The site on this Sulfolobaceae esterase posed a problem of mixed chemistry: acidic and basic side chains lay close together on loops and helices, with aromatic rings and exposed backbone among them. An antibody Fv had to fit that surface without burying unpartnered polar groups. All structures and changes in binding described here were computed, not measured.

Target: MMEEDFNNLLYKNEALFRFMGIKFTKVEKGYAEVTLDYKEELTRIGGMLHGAIIFASMDYAGSYAVKSLGVKDAFTIQFNILFMKQMKEQPFKFVARVIRHTRKYAYVEIEAYSKGELSAKGSGVWHIINDKE

Starting Fv: VH: EVQLVQSGRGLVRPGGSLRLSCAASGFTLGNYAMSWVRQGPGMGLEWVSTIFRRSGRAYYVDSVKGRFTISRDNSKDTLFLHMTSLRAEDTAVYYCAKMSVDPYGAYYSDSWGQGTLVTVSS VL: DIVMTQSPSTLSASVGDRVTITCRASQSIYDELAWYQQKPGKAPKLLMYKASELHTGVPSRFSGSGSGTEFTLTISSLQTDDFATYYCQKTGGVPYTFGPGTKVEIK

This is the structural model for those sequences.
């Protein structure tokens, strides 16, 4: 499965991915789902996920939603997040959808869920890198 | 020397309550995540609960949520499991365990108490 | 939730045999797996963590391998001290689910 290949590649090569314990559970053209297990190291004082961890999870989801279009690579150039509710309880799920794209750019929307409840919403733009760049 | 010494066995009727204790020596209990793991008669190990060091947040296996509470008293280096609304299926040996963590946040139990038999029987 | 399974459930072997025990996860857990040994009437003991890292004081005849969804514990030459039940455990975030165990018995 495409998810398993991404997960193995990232786990081997990205210490942040390993540290966070991120897992892609679904990747389709322009779409990605990411889950995250609770680890104390990912929380702020109070026991909820740190905002930076929510951002990083959304960024991974968005980046691979874009890469699933068949491009070589993608870099985040702009991202906004609205934190609506504290994310305290598993499952933590992040869902990214490419809304529009051109040869050079993709606009992506991402939702974050804690125990099935929408807890954060983000949007951003990725720069698309095509072959041999 | 790391040691975990648990309270003695408990006998309790269904619906009853019991508090297990686990006294730590050779380390500062408040610096580590701590777990309870149980084993029914002739059964395998079942993770019951973990309390984390920094957040103090506790997690439970679904079958005990709302009935069991993990806690600790860091001034006495003692871990507790407060069990209420006990059922026959809660009959088990209960182990406390000290957890270590690798750099990537995976937790594993590297020291165990001797076990406390809890029997829930009419 | 991730389900942990083990095979075989029971294994009969003689001293000196090479023994292999398998643990499977229903979804990838990367290498976030620990192995424990338990003898009757005693608390479990940690053997390995991170799938293949031997815990301090564990004999080198024990080894572990695997990643993703399938893991093995191998005892290269079984000793009398090794007749026990072996459990795997998912360690990468709650719940810290155990496998059902593999009992290694004398043949």
């Amino acid at each position: 499965m495409m998810e398993e290949d991404f997960n193995n590649l990232l786990y081997k090569n990205e210490a942040l991915f390993r540290f966070m314990g991120i897992k892609f559970t679904k990747v389709e053209k322009g779409y990605a789902e990411v889950t995250l297990d609770y680890k104390e190291e990912l929380t702020r004082i109070g026991g909820m996920l740190h905002g930076a961890i929510i951002f990083a999870s959304m960024d991974y989801a968005g980046s691979y939603a874009v890469k699933s279009l068949g491009v070589k690579d993608a870099f985040t150039i702009q991202f906004n997040i609205l934190f609506m509710k504290q994310m305290k309880e598993q499952p933590f799920k992040f869902v990214a959808r490419v809304i529009r794209h051109t040869r050079k750019y993709a606009y992506v929307e991402i939702e974050a869920y804690s125990k099935g409840e929408l807890s954060a919403k983000g949007s951003g733009v990725w720069h698309i890198i095509n072959d041999k760049e | 020397e790391v040691q975990l010494v648990q309270s003695g066995r408990g006998l309790v009727r269904p619906g009853g309550s019991l508090r297990l204790s686990c006294a730590a020596s050779g380390f500062t209990l408040g610096n580590y995540a701590m777990s309870w793991v149980r084993q029914g008669p002739g059964m395998g190990l079942e993770w019951v609960s973990t309390i984390f060091r920094r957040s103090g947040r506790a997690y439970y296996v679904d079958s005990v949520k709302g009935r069991f509470t993990i806690s600790r008293d860091n001034s006495k280096d003692t871990l507790f499991l407060h069990m209420t609304s006990l059922r026959a299926e809660d009959t088990a040996v209960y182990y406390c365990a000290k957890m270590s963590v690798d750099p990537y946040g995976a937790y594993y139990s590297d020291s165990w108490g001797q076990g406390t038999l809890v029997t829930v029987s009419s | 939730d991730i389900v942990m399974t083990q095979s075989p459930s029971t294994l009969s072997a003689s001293v000196g045999d090479r023994v292999t025990i398998t643990c499977r996860a229903s979804q990838s857990i990367y290498d976030e797996l620990a192995w424990y040994q338990q003898k009757p009437g005693k608390a479990p003991k940690l053997l390995m963590y991170k799938a293949s890292e031997l815990h301090t004081g564990v004999p080198s005849r024990f080894s572990g391998s695997g990643s993703g969804t399938e893991f093995t514990l191998t005892i290269s030459s079984l000793q009398t001290d090794d007749f026990a039940t072996y459990y795997c455990q998912k360690t990468g975030g709650v719940p810290y689910t155990f496998g059902p165990g593999t009992k290694v018995e004398i043949k």

Numbering ran sequentially along each chain, not by an antibody scheme. Each mutant was made from and compared with the template, the best design so far, and its mutations were carried forward only if it improved on it.

## Heavy-chain F52K/Y104D

F52, in CDR-H2, lay against target Y38 and E40. Y104, in CDR-H3, rested on target R18 and F19 and hydrogen-bonded to R18 and, through its backbone, to K39. The F52K/Y104D mutant was predicted to bind far more weakly than the template, and could not be placed reliably. The new charges looked complementary to E40 and R18, but probably could not replace the ring surfaces. The two effects were not separable.

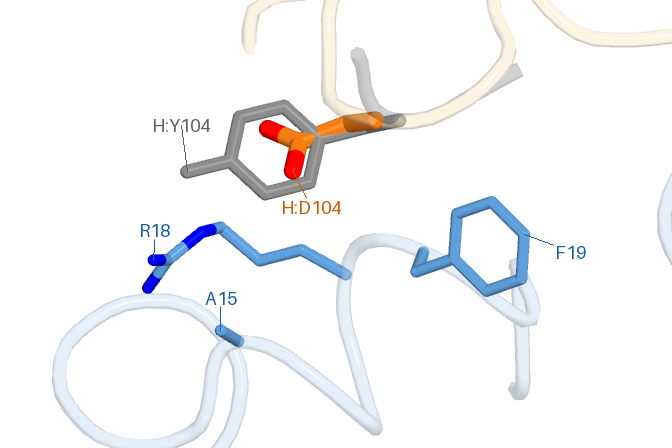
Heavy-chain Y104D with target A15, R18 and F19, showing the old side chain in gray, the new in orange and the target in blue. These views use one predicted model apiece and draw its polar contacts as dashes; the text follows the consensus of the predictions, so the two can differ.

## Heavy-chain P103Y

P103, in CDR-H3, only grazed target F19. With P103Y, the Fv was expected to bind more loosely, and its position became uncertain. So marginal a contact did not explain the loss; the proline may have been holding the loop in shape.

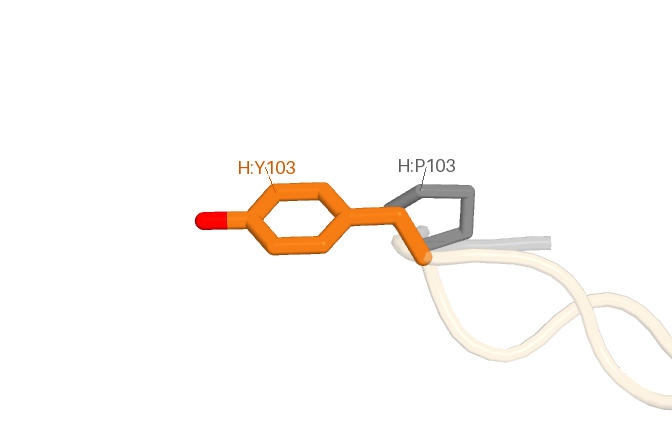
Heavy-chain P103Y, with no target residue near enough to draw.

## Light-chain Y30F

Y30, in CDR-L1, sat against target N7 and Y11 and hydrogen-bonded to the backbone of I22. Introducing Y30F lowered the predicted affinity and left no dependable binding geometry. Phenylalanine lacks only the hydroxyl, which suggested that the bond to I22 helped anchor the ring.

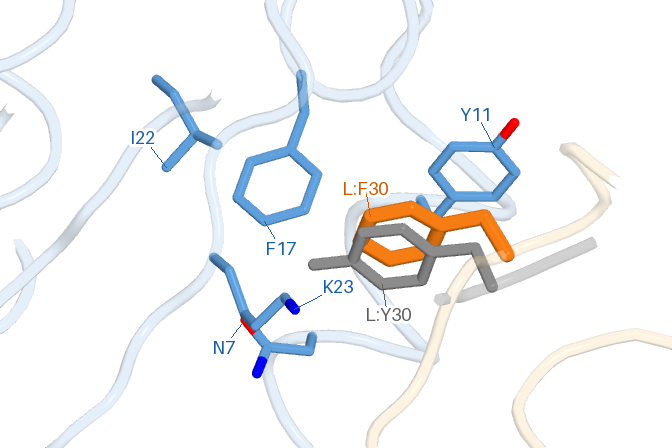
Light-chain Y30F with target N7, Y11, I22 and K23.

## Light-chain D31S

D31, also in CDR-L1, leaned on target Y11 and hydrogen-bonded to it. The D31S mutant was computed to bind more weakly, with its placement unresolved. Serine is shorter and a poorer acceptor than a carboxylate, so it probably engaged the tyrosine less well.

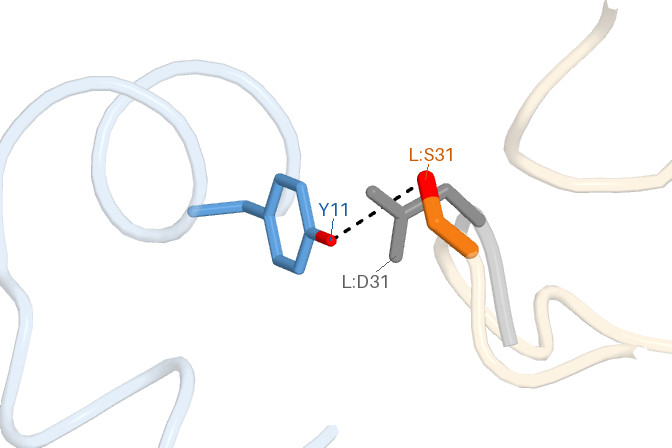
Light-chain D31S with target Y11.

## Heavy-chain R54G with light-chain G92L

R54, in CDR-H2, lay along target E40 and hydrogen-bonded to E40 and T43. G92, in CDR-L3, just brushed target D37. R54G/G92L gave looser predicted binding and no trustworthy model of the complex. Losing the arginine's bonds or crowding leucine against an acid could each have been responsible.

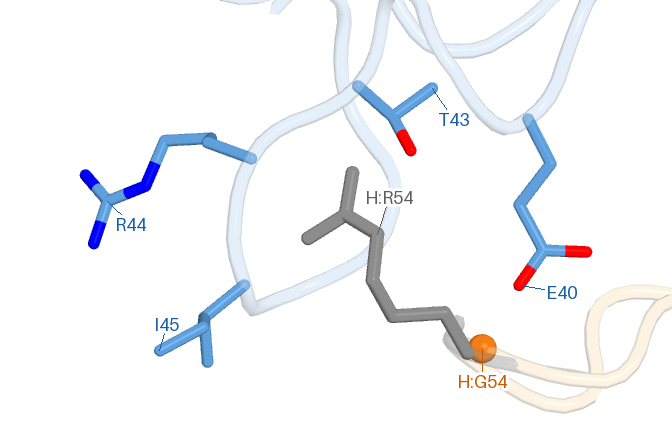
Heavy-chain R54G with target E40, T43, R44 and I45.

## Heavy-chain R57Y/Y104I

R57, in CDR-H2, formed a salt bridge with target E89, rested on K88 and bonded to its backbone. Y104 engaged target R18, F19 and K39. Introducing R57Y/Y104I left predicted affinity about the same, so the template stayed. Y57 lay against K88 and E89 and hydrogen-bonded to E89; I104 lost R18 but kept the F19 contact and the backbone bond to K39. Neither the salt bridge nor the R18 contact seemed essential, although opposing effects could have cancelled.

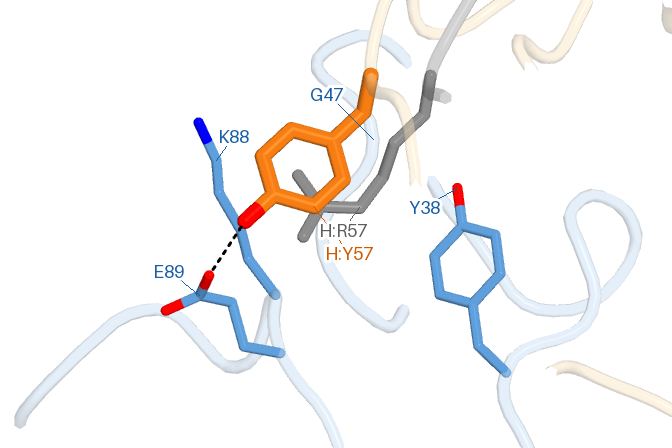
Heavy-chain R57Y with target Y38, G47, K88 and E89.

## Light-chain V94P

V94, in CDR-L3, made a backbone hydrogen bond to target Q90. The V94P mutant was predicted to bind more strongly and became the template. P94 kept that bond and added contact with target Y38. Proline's ring suits an aromatic neighbour and restricts the backbone, and both probably helped. The gain came despite light-chain E32 now lying near the like charge of target D37.

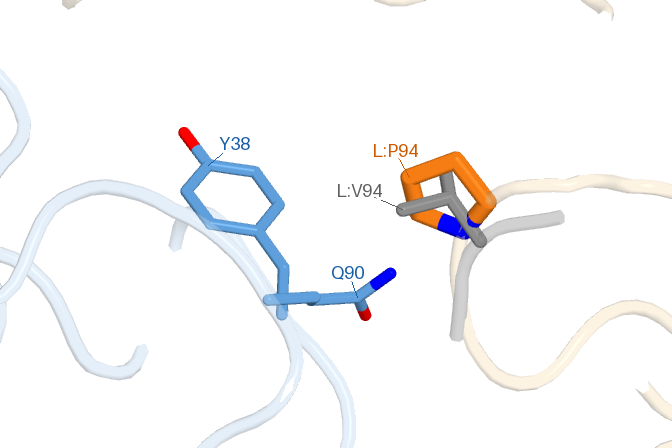
Light-chain V94P with target Y38 and Q90.

## Heavy-chain F52L

F52 still rested on target Y38 and E40. With F52L, modelled binding was much looser, and the Fv had no well-defined position. Leucine is hydrophobic but branched, so the site appeared to need a broad, flat face.

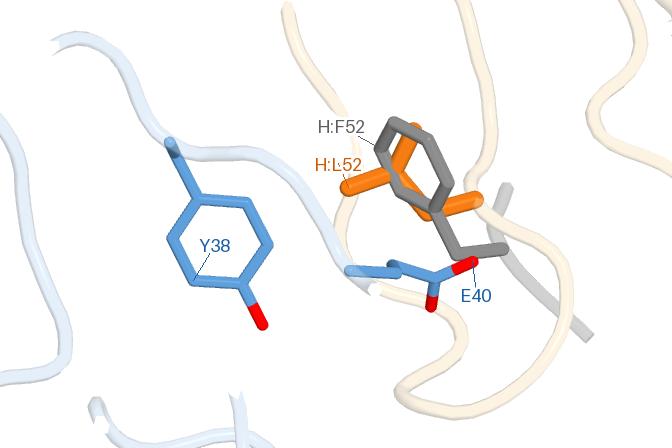
Heavy-chain F52L with target Y38 and E40.

## Heavy-chain F52H

Here the phenyl ring against target Y38 and E40 was exchanged for an imidazole. F52H sharply lowered the predicted affinity, again leaving the placement uncertain. Flatness was apparently not enough, as histidine is smaller and more polar. Together with leucine, this pointed to a need for a ring that was both large and nonpolar.

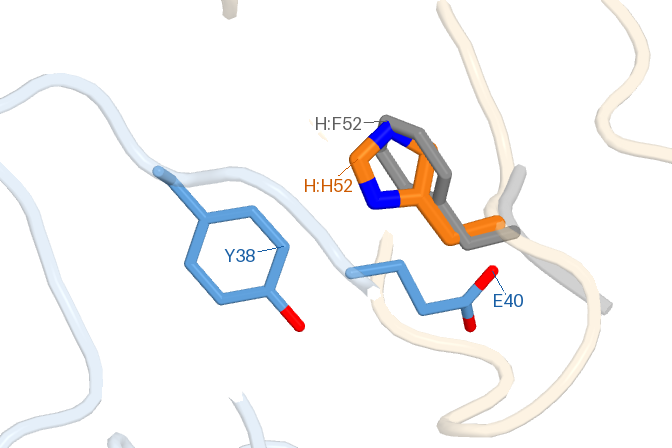
Heavy-chain F52H with target Y38 and E40.

## Heavy-chain F52L with light-chain E32R

F52 covered target Y38 and E40, while E32, in CDR-L1, formed a salt bridge with target K39 and lay near D37. The F52L/E32R mutant was expected to bind far more weakly and yielded no reliable complex. Arginine might pair with D37 but repel K39. Since F52L alone had caused a large loss, the charge reversal could not be judged.

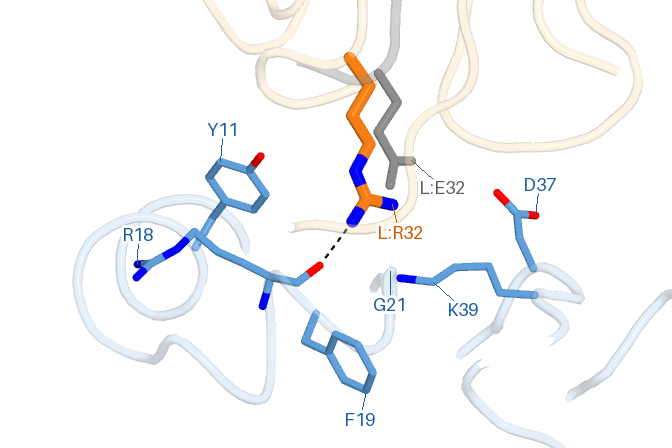
Light-chain E32R with target Y11, R18, F19, D37 and K39.

## Heavy-chain R57K/G105P

In this template R57 lay against target Y38, G47 and K88, and G105, in CDR-H3, scarcely reached target K39 and E41. R57K/G105P gave tighter predicted binding, and both mutations were kept. K57 touched Y38 and formed a salt bridge with E89. P105 nestled against target F19, K39 and E41 and made a backbone bond to K39, which heavy-chain Y104 gave up. Light-chain Y30 gained a bond to target N7, and heavy-chain S55 lost its backbone bond to target E40. Filling space while stiffening the loop was a plausible benefit, but neither mutation was tested alone.

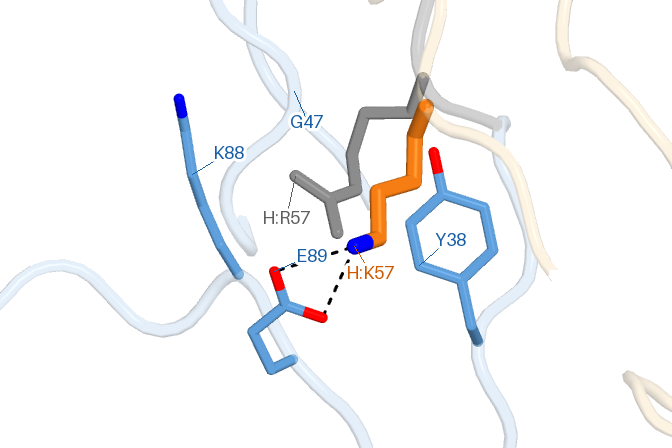
Heavy-chain R57K with target Y38, G47, K88 and E89.

## Heavy-chain F52L/Y59N

F52 and Y59, both in CDR-H2, shared target Y38, with F52 also touching E40 and Y59 touching Q90. Introducing F52L/Y59N greatly reduced the computed affinity, and the binding geometry was unresolved. Asparagine removed a second ring from Y38, but F52L could have accounted for the loss by itself.

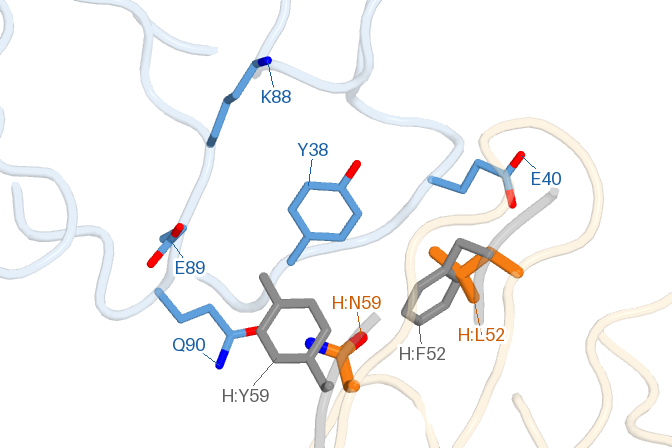
Heavy-chain F52L/Y59N with target Y38, E40, K88 and Q90.

## Heavy-chain Y104W with light-chain G92D

Y104 rested on target R18 and F19 and hydrogen-bonded to their backbone; G92 made a backbone bond to target K39. The Y104W/G92D mutant was predicted to bind much more weakly and could not be positioned with confidence. Tryptophan may have been too bulky, or aspartate may have been repelled by nearby target D37.

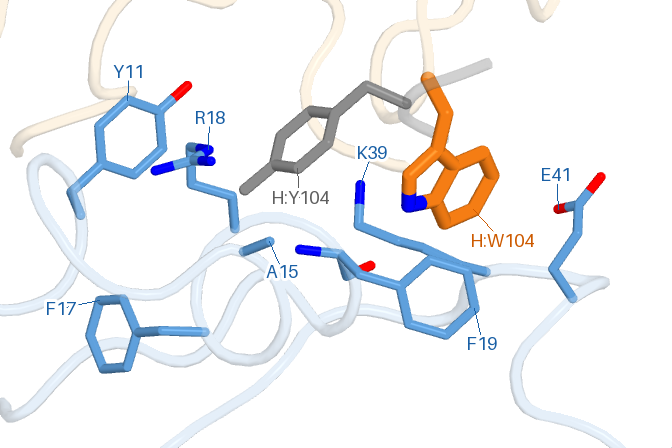
Heavy-chain Y104W with target R18, F19, K39 and E41.

## Heavy-chain R53K

R53, in CDR-H2, bonded to target E40 through its backbone. With R53K, the Fv was expected to bind much like the template, and the mutation was not kept. K53 retained the bond and also leaned on E40. A swap that preserved both charge and backbone contact presumably changed little.

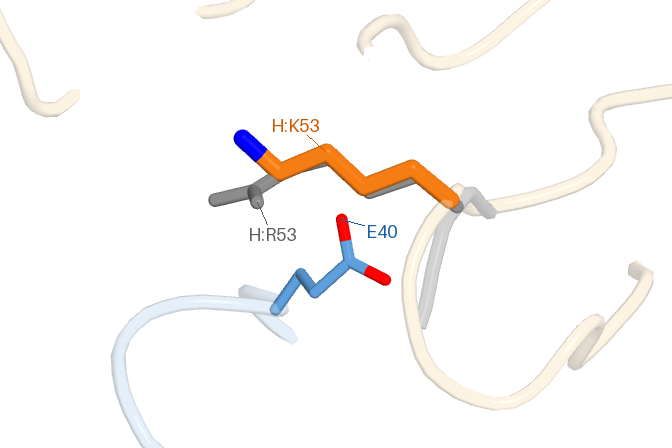
Heavy-chain R53K with target E40.

## Heavy-chain K57V with light-chain G92S

K57 touched target Y38 and paired with E89, and G92 bonded through its backbone to target K39. K57V/G92S roughly preserved the predicted affinity and was not carried forward. V57 lay against Y38 and G47 without the salt bridge, while S92 kept the K39 bond and added one to target D37. Light-chain E32 was no longer close to D37, but bonds from heavy-chain R54 to target T43 and light-chain Y30 to target N7 disappeared. Gains and losses probably balanced.

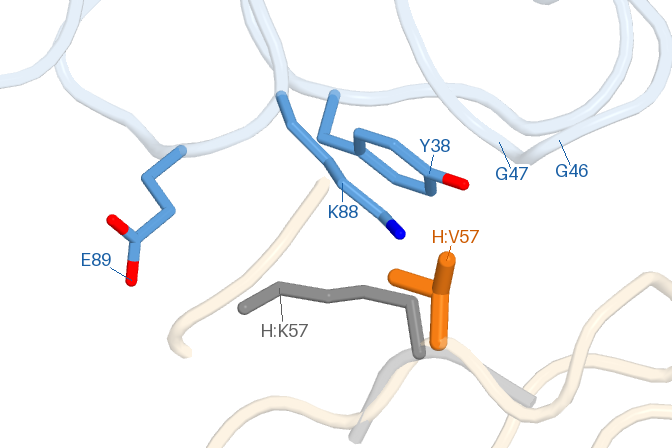
Heavy-chain K57V with target Y38, G47, K88 and E89.

## Heavy-chain A106S/Y107R

In CDR-H3, A106 had no persistent target contact, while Y107 hydrogen-bonded to target E41 and the backbone of E40. The A106S/Y107R mutant was computed to bind more weakly. S106 also made no lasting contact. R107 formed a salt bridge with E41 but lost the E40 bond, and heavy-chain R54 lost its bonds to the target backbone at E40 and T43. The ion pair may not have repaid these losses, though an effect of serine on the loop was not excluded.

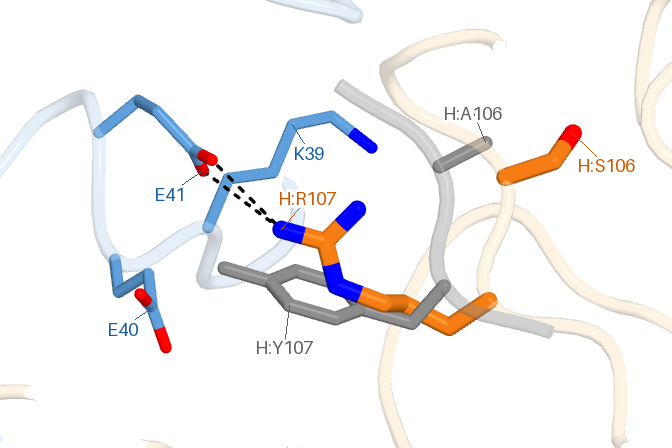
Heavy-chain A106S/Y107R with target K39, E40 and E41.

## Heavy-chain K57P with light-chain S28N

K57 contacted target Y38 and E89, and S28, in CDR-L1, made a backbone bond to target K23. K57P/S28N gave tighter predicted binding, and both were kept. P57 gave up the salt bridge and lay against Y38 and K88; N28 retained the K23 bond and reached target E4. Heavy-chain V101 gained contact with target E41, and light-chain P94 with target Q90. Heavy-chain R54 lost its bonds to the target backbone at E40 and T43, and light-chain Y30 its bond to N7. Those R54 bonds therefore seemed dispensable, and unlikely to explain the previous mutant alone. Proline's rigid fit and asparagine's longer reach could each have contributed.

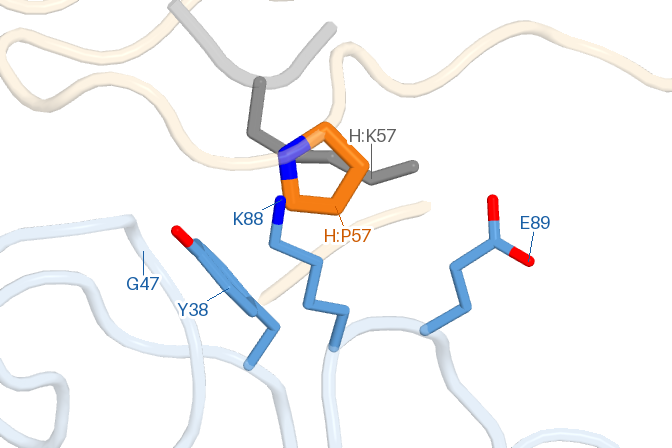
Heavy-chain K57P with target Y38, G47, K88 and E89.

## The final design

The best design overall carried heavy-chain R57P/G105P and light-chain S28N/V94P. It was predicted to bind far better than the starting Fv, with a confidently modelled interface.

Final Fv: VH: EVQLVQSGRGLVRPGGSLRLSCAASGFTLGNYAMSWVRQGPGMGLEWVSTIFRRSGPAYYVDSVKGRFTISRDNSKDTLFLHMTSLRAEDTAVYYCAKMSVDPYPAYYSDSWGQGTLVTVSS VL: DIVMTQSPSTLSASVGDRVTITCRASQNIYDELAWYQQKPGKAPKLLMYKASELHTGVPSRFSGSGSGTEFTLTISSLQTDDFATYYCQKTGGPPYTFGPGTKVEIK

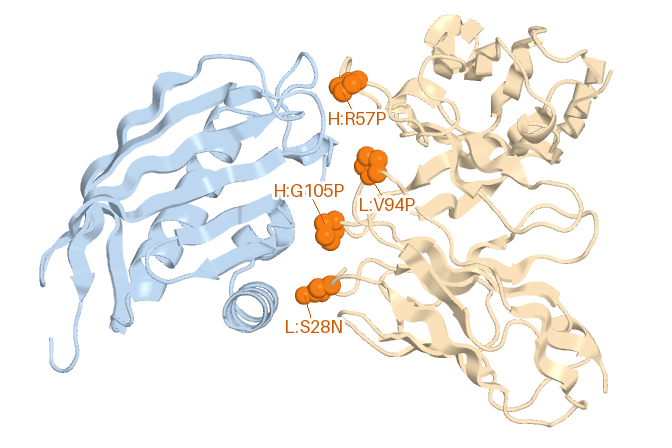
The final complex, with the target pale blue, the Fv pale orange and side chains that differ from the start as orange spheres.

## What the target wanted

The predictions favored nonpolar rings around target Y38: heavy-chain F52 above all, with light-chain P94 adding a benefit and heavy-chain Y59 and P57 alongside. Position 57 appeared permissive and did not need a charge. Along target F19 and K39 to E41, the favored heavy-chain arrangement was a tyrosine or perhaps isoleucine at 104, prolines at 103 and 105, and a tyrosine at 107, with the backbone of 53 and 54 bonding to E40.

On the light chain, they favored precise polar partners: the Y30 hydroxyl for the backbone of target I22, D31 for target Y11, and possibly N28 for target E4. Position 92 appeared to suit a small, uncharged residue.

The predictions argued against replacing heavy-chain F52 or P103 and against trimming the polar groups of light-chain Y30 and D31. Less certainly, since those mutations came in pairs, they disfavored bulk or negative charge at light-chain 92 and trading interface aromatics for charges, however complementary those charges looked.